The starting design is a nanobody of 114 residues that sits with all three CDR loops against its target, an Immunity protein 63 domain-containing protein from Eubacteriales.

Target sequence: MEVKILETDELKNEMECQINSVLPDLSLNNINFSIGTDNSPEGIYIYMQNDMYHYVITEKGKVCIHRQINTEEEVLWIILNEILFQVALDYAIQNRIPGKDFRRKLFEKEIELFSKFGVNFGRRKDEEINEILKRRPYNDK

Starting design: QVQLVESGGGLVQVGGSLRLSCVVSGSRFYRSTIGWYRQAPGKRREMVADIDPLYEAEYAGSVKGRFTISRDNAKKTSYLQMNNVKPEDTGVYYCRLLTFTEYWGQGTQVTVSS

A model of the two together, with the target as the first chain:
Amino acid sequence: MEVKILETDELKNEMECQINSVLPDLSLNNINFSIGTDNSPEGIYIYMQNDMYHYVITEKGKVCIHRQINTEEEVLWIILNEILFQVALDYAIQNRIPGKDFRRKLFEKEIELFSKFGVNFGRRKDEEINEILKRRPYNDK
Amino acid sequence: QVQLVESGGGLVQVGGSLRLSCVVSGSRFYRSTIGWYRQAPGKRREMVADIDPLYEAEYAGSVKGRFTISRDNAKKTSYLQMNNVKPEDTGVYYCRLLTFTEYWGQGTQVTVSS
């Protein structure tokens, strides 16, 4: 069974609906739901073209990142990574524990936020964090 | 467009303190490493300190224990607190935002006098 690929405007509406049903105050205003190419304004672009979703980042008139994505779930994952990091960072700053690695509160909050979108998202974020910690363990002062 | 504006430079006496600021315009500040570099007359630009998105800071050996880098993501600003300054700290201080490319400020002059 083939999954329908949404046109760019439909994708935007679907992502807004899914995200705001979980966290109503989040904005996707920092993401351009339109084609991004060389000489596009600097920014983040998410769009459908040729039955594929595309994630593009431009800087200084050049495409720096271009990923092709098959599923709405992966598009959602990418968008959440773009918007939830700042939310978790703000929380960690406001809840800093003197003498503890700043990342403890940040990572806790990231896992909590991603878990609100599904067990699989929470688990995937936890796995990413565990890989980070293997390379750079917490460093409490 | 991303722009970086340094401020806070000036004349400071040996052993004194100075605080530099770098204000960044652009949407990717909080995901990027921001740092401070300096260039003395006739010398190459050298790293002084940087701080990554996870607040992990690194310092050049010559400034460790004397300088502190910080960032305020709400203000898109990095600070370099310079304490116990020495004559060799004299130079133009540039902030650098490391993205998929890199951006530099115009620089601010720091002059350490005896």
């Amino acid at each position: 069974m083939e999954v329908k690929i949404l046109e760019t405007d439909e994708l935007k509406n679907e992502m807004e609906c899914q995200i705001n049903s979980v966290l109503p105050d989040l904005s996707l205003n920092n993401i351009n739901f339109s084609i991004g190419t060389d000489n596009s304004p600097e920014g983040i672009y998410i769009y459908m073209q040729n039955d594929m979703y595309h994630y593009v980042i431009t800087e200084k008139g050049k495409v720096c990142i271009h990923r092709q994505i098959n599923t709405e779930e992966e598009v959602l994952w990418i968008i959440l990574n773009e918007i939830l990091f700042q939310v978790a960072l703000d929380y960690a700053i406001q809840n800093r524990i003197p003498g503890k690695d700043f990342r403890r509160k940040l990572f806790e909050k990231e896992i909590e936020l991603f878990s609100k979108f599904g067990v699989n998202f929470g688990r995937r974020k936890d796995e990413e964090i565990n890989e980070i910690l293997k390379r750079r363990p917490y460093n409490d002062k | 467009q991303v722009q970086l504006v340094e401020s806070g430079g000036g004349l400071v006496q040996v052993g004194g303190s100075l605080r530099l600021s770098c204000v960044v315009s652009g949407s990717r500040f909080y995901r990027s490493t921001i740092g401070w570099y300096r260039q003395a007359p006739g010398k190459r630009r050298e790293m002084v300190a940087d701080i990554d998105p996870l607040y992990e800071a690194e310092y050049a050996g010559s400034v460790k224990g004397r300088f502190t880098i910080s960032r305020d993501n709400a203000k898109k600003t990095s600070y370099l607190q310079m304490n116990n300054v020495k004559p060799e700290d004299t130079g133009v201080y540039y902030c650098r935002l490391l993205t998929f490319t890199e951006y530099w400020g115009q620089g601010t002059q720091v002059t350490v006098s005896s």

Numbering runs sequentially along each chain, not by an antibody scheme. In CDR1, R28 forms a salt bridge with target E82, while Y30 and R31 lie on a helix around target F85. In CDR2, L54 and Y55 cover a largely hydrophobic helical surface, and E56 pairs with target R136. CDR3, from T99 to Y103, runs along target E59 and K60. Every structure and binding outcome described here is computed, not measured.

The first step is Y55N/Y103K, which, relative to the starting design, is predicted to strongly disfavor complex formation. Y55 had rested on target I93 and F102, and Y103 on target E42 and K60, with a hydrogen bond to E42. The variant has no reliable pose. Losing either aromatic ring could be responsible.

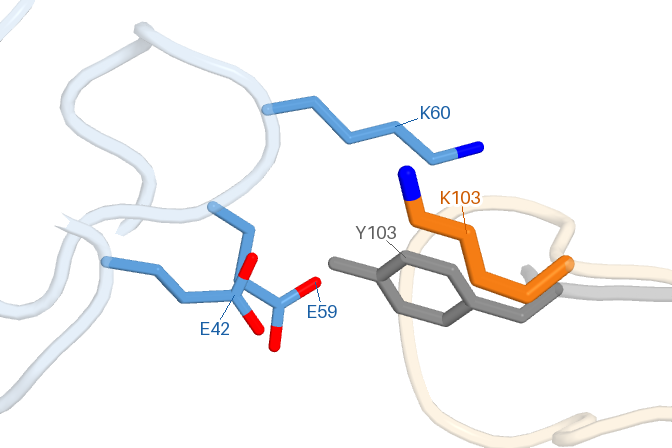
Y103K on the earlier pose near target E42, E59 and K60, with the old side chain gray, the new orange and target residues blue. Throughout, dashed lines are the polar contacts of just the one model drawn; some don't hold up in repeat predictions, and the text doesn't count them.

The thing to know about T99E/F100N/T101R/E102R is that it greatly weakens the predicted interaction, leaving the binder's placement uncertain. T99 and T101 had hydrogen-bonded to target E59, the backbone of E102 to target K60, and F100 had nestled among target I57, E59, C64 and I65. Three charged side chains and a small amide probably suit this strand poorly, though their effects cannot be separated.

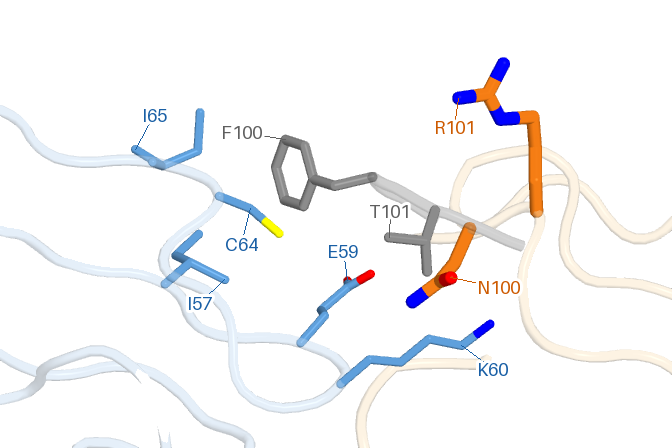
F100N and T101R on the earlier pose, with target I57, E59, K60, C64 and I65.

R28I versus the running best: much weaker in prediction, with no dependable pose. Isoleucine cannot reproduce the arginine's salt bridge to target E82, which suggests that this acidic area needs a long, positive partner.

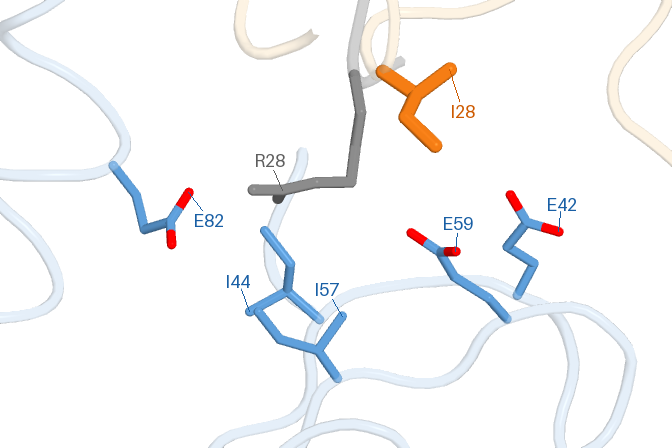
R28I on the earlier pose, with target E42, I44, I57, E59 and E82.

In silico, R31S/Y55K should sharply lower affinity, and the complex has no well-defined geometry. R31 had hydrogen-bonded to the backbone of target N81 while lying across F85, a reach serine lacks. Lysine at binder position 55 would bring charge to the hydrophobic target residues I93 and F102. Either change may be costly.

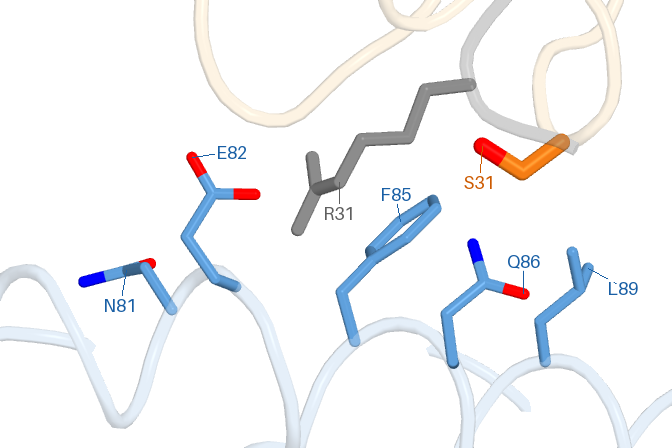
R31S with target N81, E82, F85, Q86 and L89.

Bearing Y55F, the binder is predicted to bind more strongly, and this variant becomes the running best. The ring keeps its contacts with target I93 and F102, and neighboring E56 now also packs against target R136. The tyrosine hydroxyl had no evident bonding partner, so removing it plausibly improves the match to a nonpolar patch.

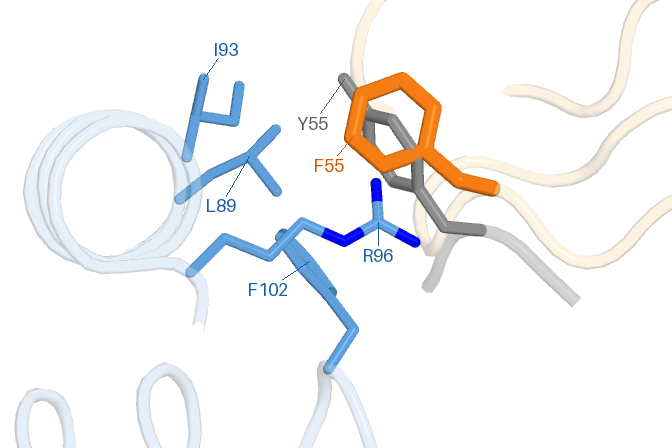
Y55F with target L89, I93, R96 and F102.

Relative to the running best, T101R seems in the model to strongly disfavor the complex, and no credible pose remains. Threonine had bonded to target E59 through both backbone and side chain. Arginine might appear a natural partner for glutamate, but it probably cannot reproduce this short-range bonding, and it brings positive charge near target K60.

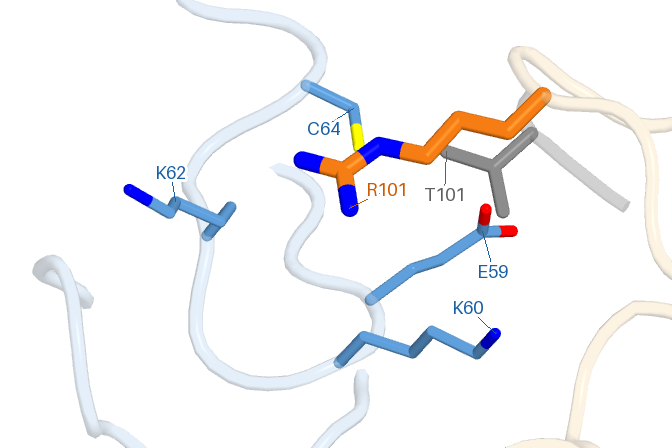
T101R with target E59, K60, K62 and C64.

The point about L54F/E56D is that it strengthens the predicted interaction, so both edits are carried forward. F54 covers the same target residues as leucine, F85, R103 and L106, with a broader, aromatic surface. D56 retains the salt bridge to target R136 and no longer sits close to the like charge of target D101. Binder Y30 also gains contact with target L89, and F55 with target R96. Better packing, less repulsion or both may account for the gain.

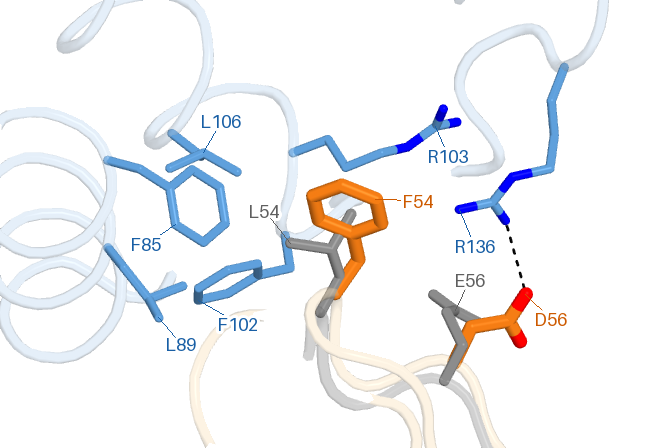
L54F and E56D with target F85, L89, F102, R103, L106 and R136.

S27N/Y30E/D52E/T101E against the running best: far weaker, as computed, and without a settled pose. S27 had no lasting contact and D52 only grazed target R136. Y30, however, had bonded to target Q86 and packed on L89, and T101 had bonded to target E59. Putting acids beside a leucine and a glutamate is the likelier problem, although no edit is isolated.

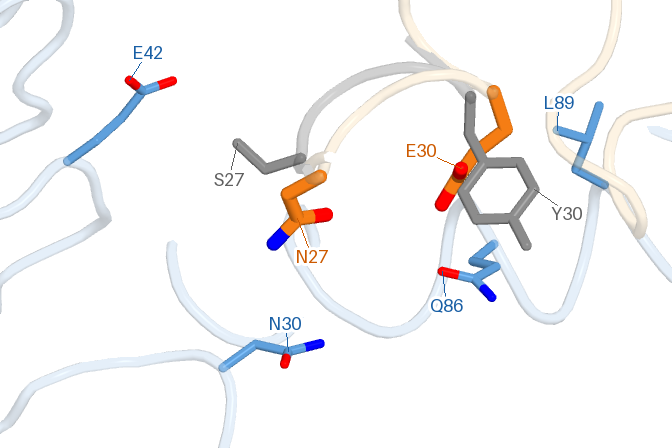
Y30E and S27N on the earlier pose, with target N30, E42, Q86 and L89.

In silico, R31M/P53W should lower affinity considerably. M31 keeps neither the bond to target N81 nor the packing on F85. W53 now lies on that phenylalanine, whereas proline had only skimmed target L89 and F102. The binder shifts: Y30 leaves target Q86 and L89, and F54 loses target F85 while gaining I132. The bulky tryptophan may displace its neighbors, or the missing arginine may let them slip.

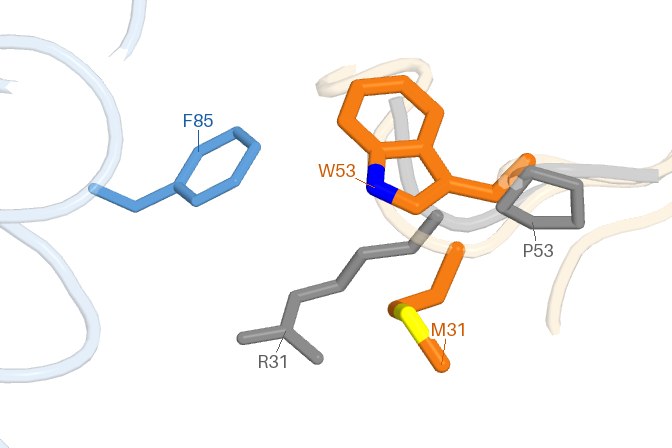
R31M and P53W near target F85, with the old binder laid onto the new pose.

With T99R, the binder is expected to bind with about unchanged strength, and the running best stands. The threonine's hydrogen bond to target E59 gives way to a glancing contact, while binder R28 gains packing on target I44. That hydrogen bond thus appears dispensable.

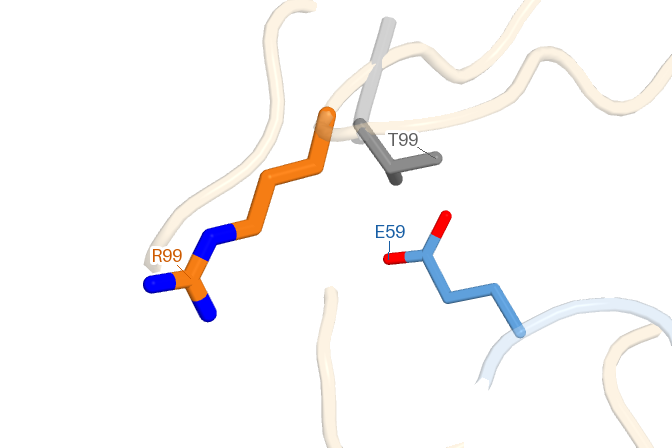
T99R with target E59.

Relative to the running best, F100K is predicted to disfavor complex formation severely, with no trustworthy placement. The phenylalanine had filled the site formed by target I57, E59, C64 and I65. Despite the nearby glutamate, this site seems to require a hydrophobic ring more than a complementary charge.

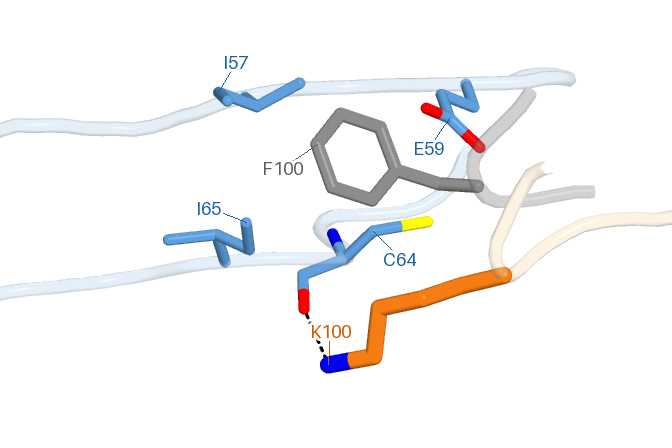
F100K with target I57, E59, C64 and I65.

What matters about R31L/F100G/T101S/Y103K is that it greatly weakens the modelled interaction, and the pose is left unresolved. The edits remove the arginine that bonds to target N81, the ring against target I57 and I65, and the tyrosine between target E42 and K60. Serine at binder position 101 keeps a hydroxyl for target E59, but its effect cannot be read amid these losses.

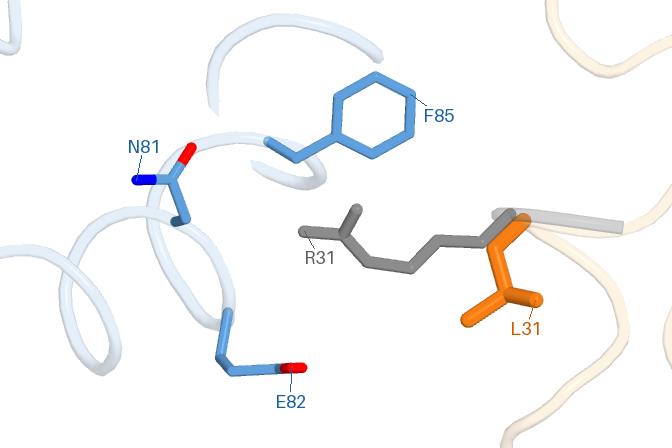
R31L on the earlier pose, with target N81, E82 and F85.

P53K versus the running best: predicted to be roughly equivalent, and not adopted at this step. Lysine packs on target F85, which proline did not reach. Binder F54 gains target F107 while F55 loses target R96, so the changes may offset one another.

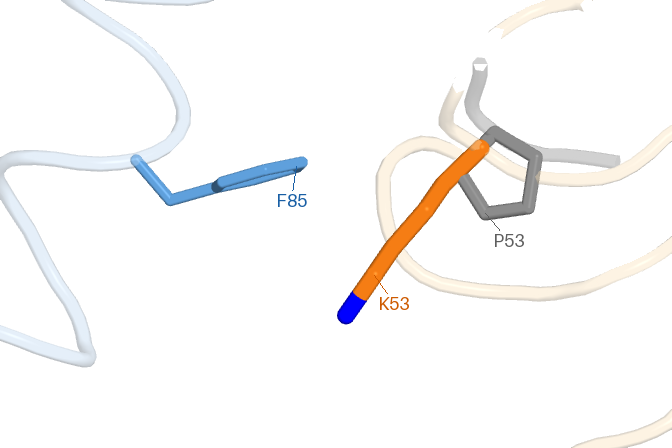
P53K with target F85.

In silico, D56T should leave affinity much as it is, and the running best keeps its aspartate. The salt bridge with target R136 dwindles to a marginal contact at no clear cost. By inference, this charge pair contributes little.

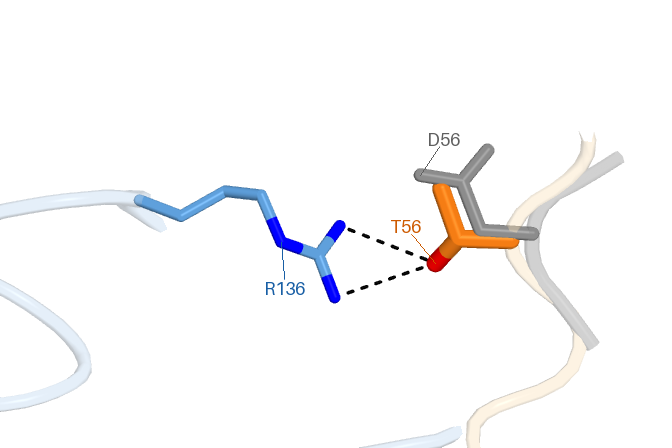
D56T with target R136.

Bearing F55L/F100L/E102L/Y103W, the binder is predicted to bind far less strongly and has no convincing pose. Leucines replace the rings that lay on target I93, R96 and F102 and on target I57, C64 and I65. Tryptophan lacks the hydroxyl that could bond to target E42, while E102 had contributed through its backbone, to target K60. Hydrophobicity without the matching shape may be insufficient, but no single edit can be blamed.

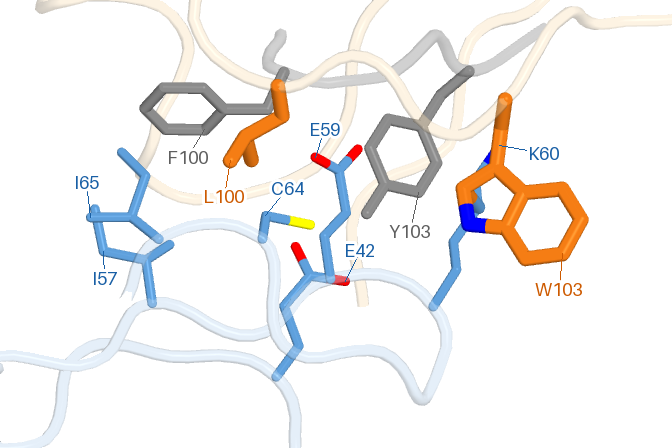
F100L and Y103W with target E42, I57, E59, K60, C64 and I65.

Relative to the running best, S32K/P53K/T99R/T101S is predicted to favor complex formation, and all four edits are carried forward. Where S32 had no persistent contact, K32 forms salt bridges with target E42 and E59. K53 packs on target F85, and R99 brushes target I57 and E59. S101 preserves both kinds of hydrogen bond to target E59 and adds packing there and on K60. Nearby, binder S27 and the R28 backbone gain bonds to target E42, and R28 also bonds to the backbone of target N30. Since P53K and T99R were each neutral alone, the new salt bridges are an attractive explanation, but S101 or the combination could equally matter.

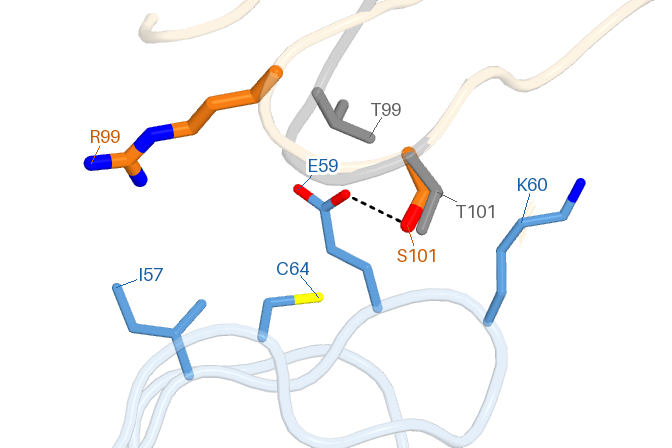
T101S and T99R with target I57, E59, K60 and C64.

The thing to know about G26P/F54W is that it markedly weakens the computed interaction, leaving no reliable pose. G26 had only grazed target E42, but proline could constrain the loop beside S27 and R28. F54 was already surrounded by target F85, R103, L106 and F107, where tryptophan may be too large.

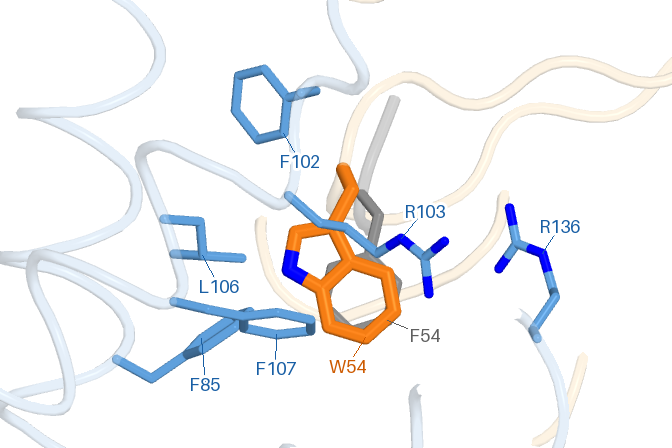
F54W on the earlier pose, with target F85, F102, R103, L106, F107 and R136.

Y103K versus the running best: much weaker by prediction, with the binder's position undetermined. Tyrosine had hydrogen-bonded to target E42 while lying on E59 and K60. Lysine could in principle pair with the acids, but it lacks the flat ring and may be repelled by target K60. Harmful by itself here, this edit may also have contributed to the two earlier losses that included it.

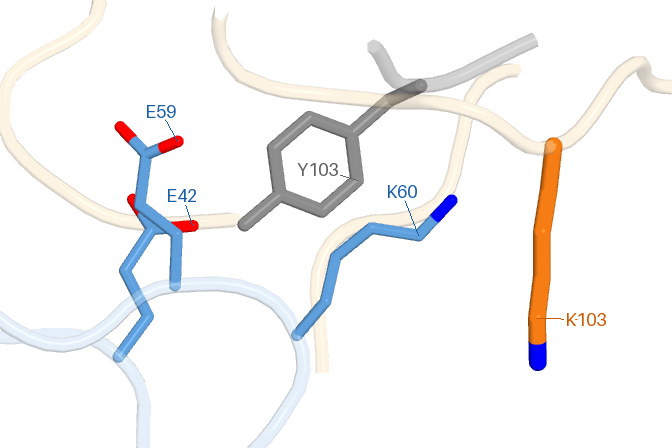
Y103K on the earlier pose, with target E42, E59 and K60.

The best design overall is the one reached at the sixteenth step, which differs from the start by S32K/P53K/L54F/Y55F/E56D/T99R/T101S. It is predicted to bind far better than the starting design, with a confidently modelled interface.

Final design: QVQLVESGGGLVQVGGSLRLSCVVSGSRFYRKTIGWYRQAPGKRREMVADIDKFFDAEYAGSVKGRFTISRDNAKKTSYLQMNNVKPEDTGVYYCRLLRFSEYWGQGTQVTVSS

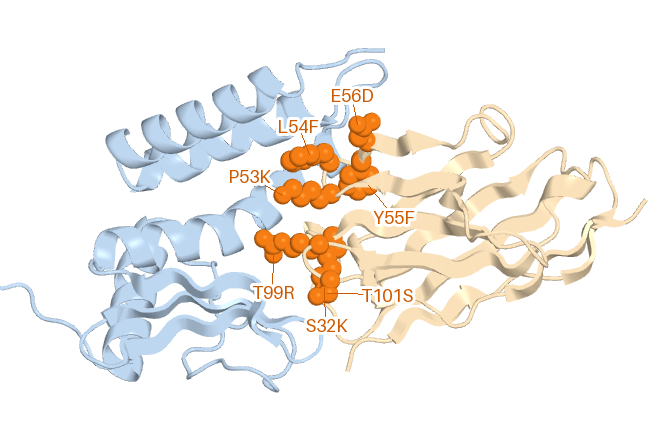
The final complex, with the target pale blue, the binder pale orange and side chains that differ from the start as orange spheres.

The predictions favor a binder that combines fitted aromatic rings with well-placed polar groups. In CDR3, they favor F100 against target I57, C64 and I65, a small hydroxyl side chain at position 101 for target E59, and Y103 between target E42 and K60. In CDR2, they favor F55 on target I93 and F102 and, with less direct evidence, F54 among target F85, R103, L106 and F107. In CDR1, they favor arginine at position 28, which in the final model bonds to the target backbone at N30. The best design also has K32 bridging target E42 and E59, and Y30 and R31 on the helix around target F85, with R31 now pairing with target E82, though none of these three was varied alone. Binder positions 53, 56 and 99 tolerate the single changes tried.

The predictions argue against isoleucine at binder position 28 and, less certainly, against tryptophan at 53 or 54. They also disfavor lysine or arginine where it was tried at positions 100, 101 and 103. Although the target offers acidic residues there, positive charge appears useful when it adds a contact, as at binder position 32, and costly when it displaces a fitted ring or the hydroxyl at position 101.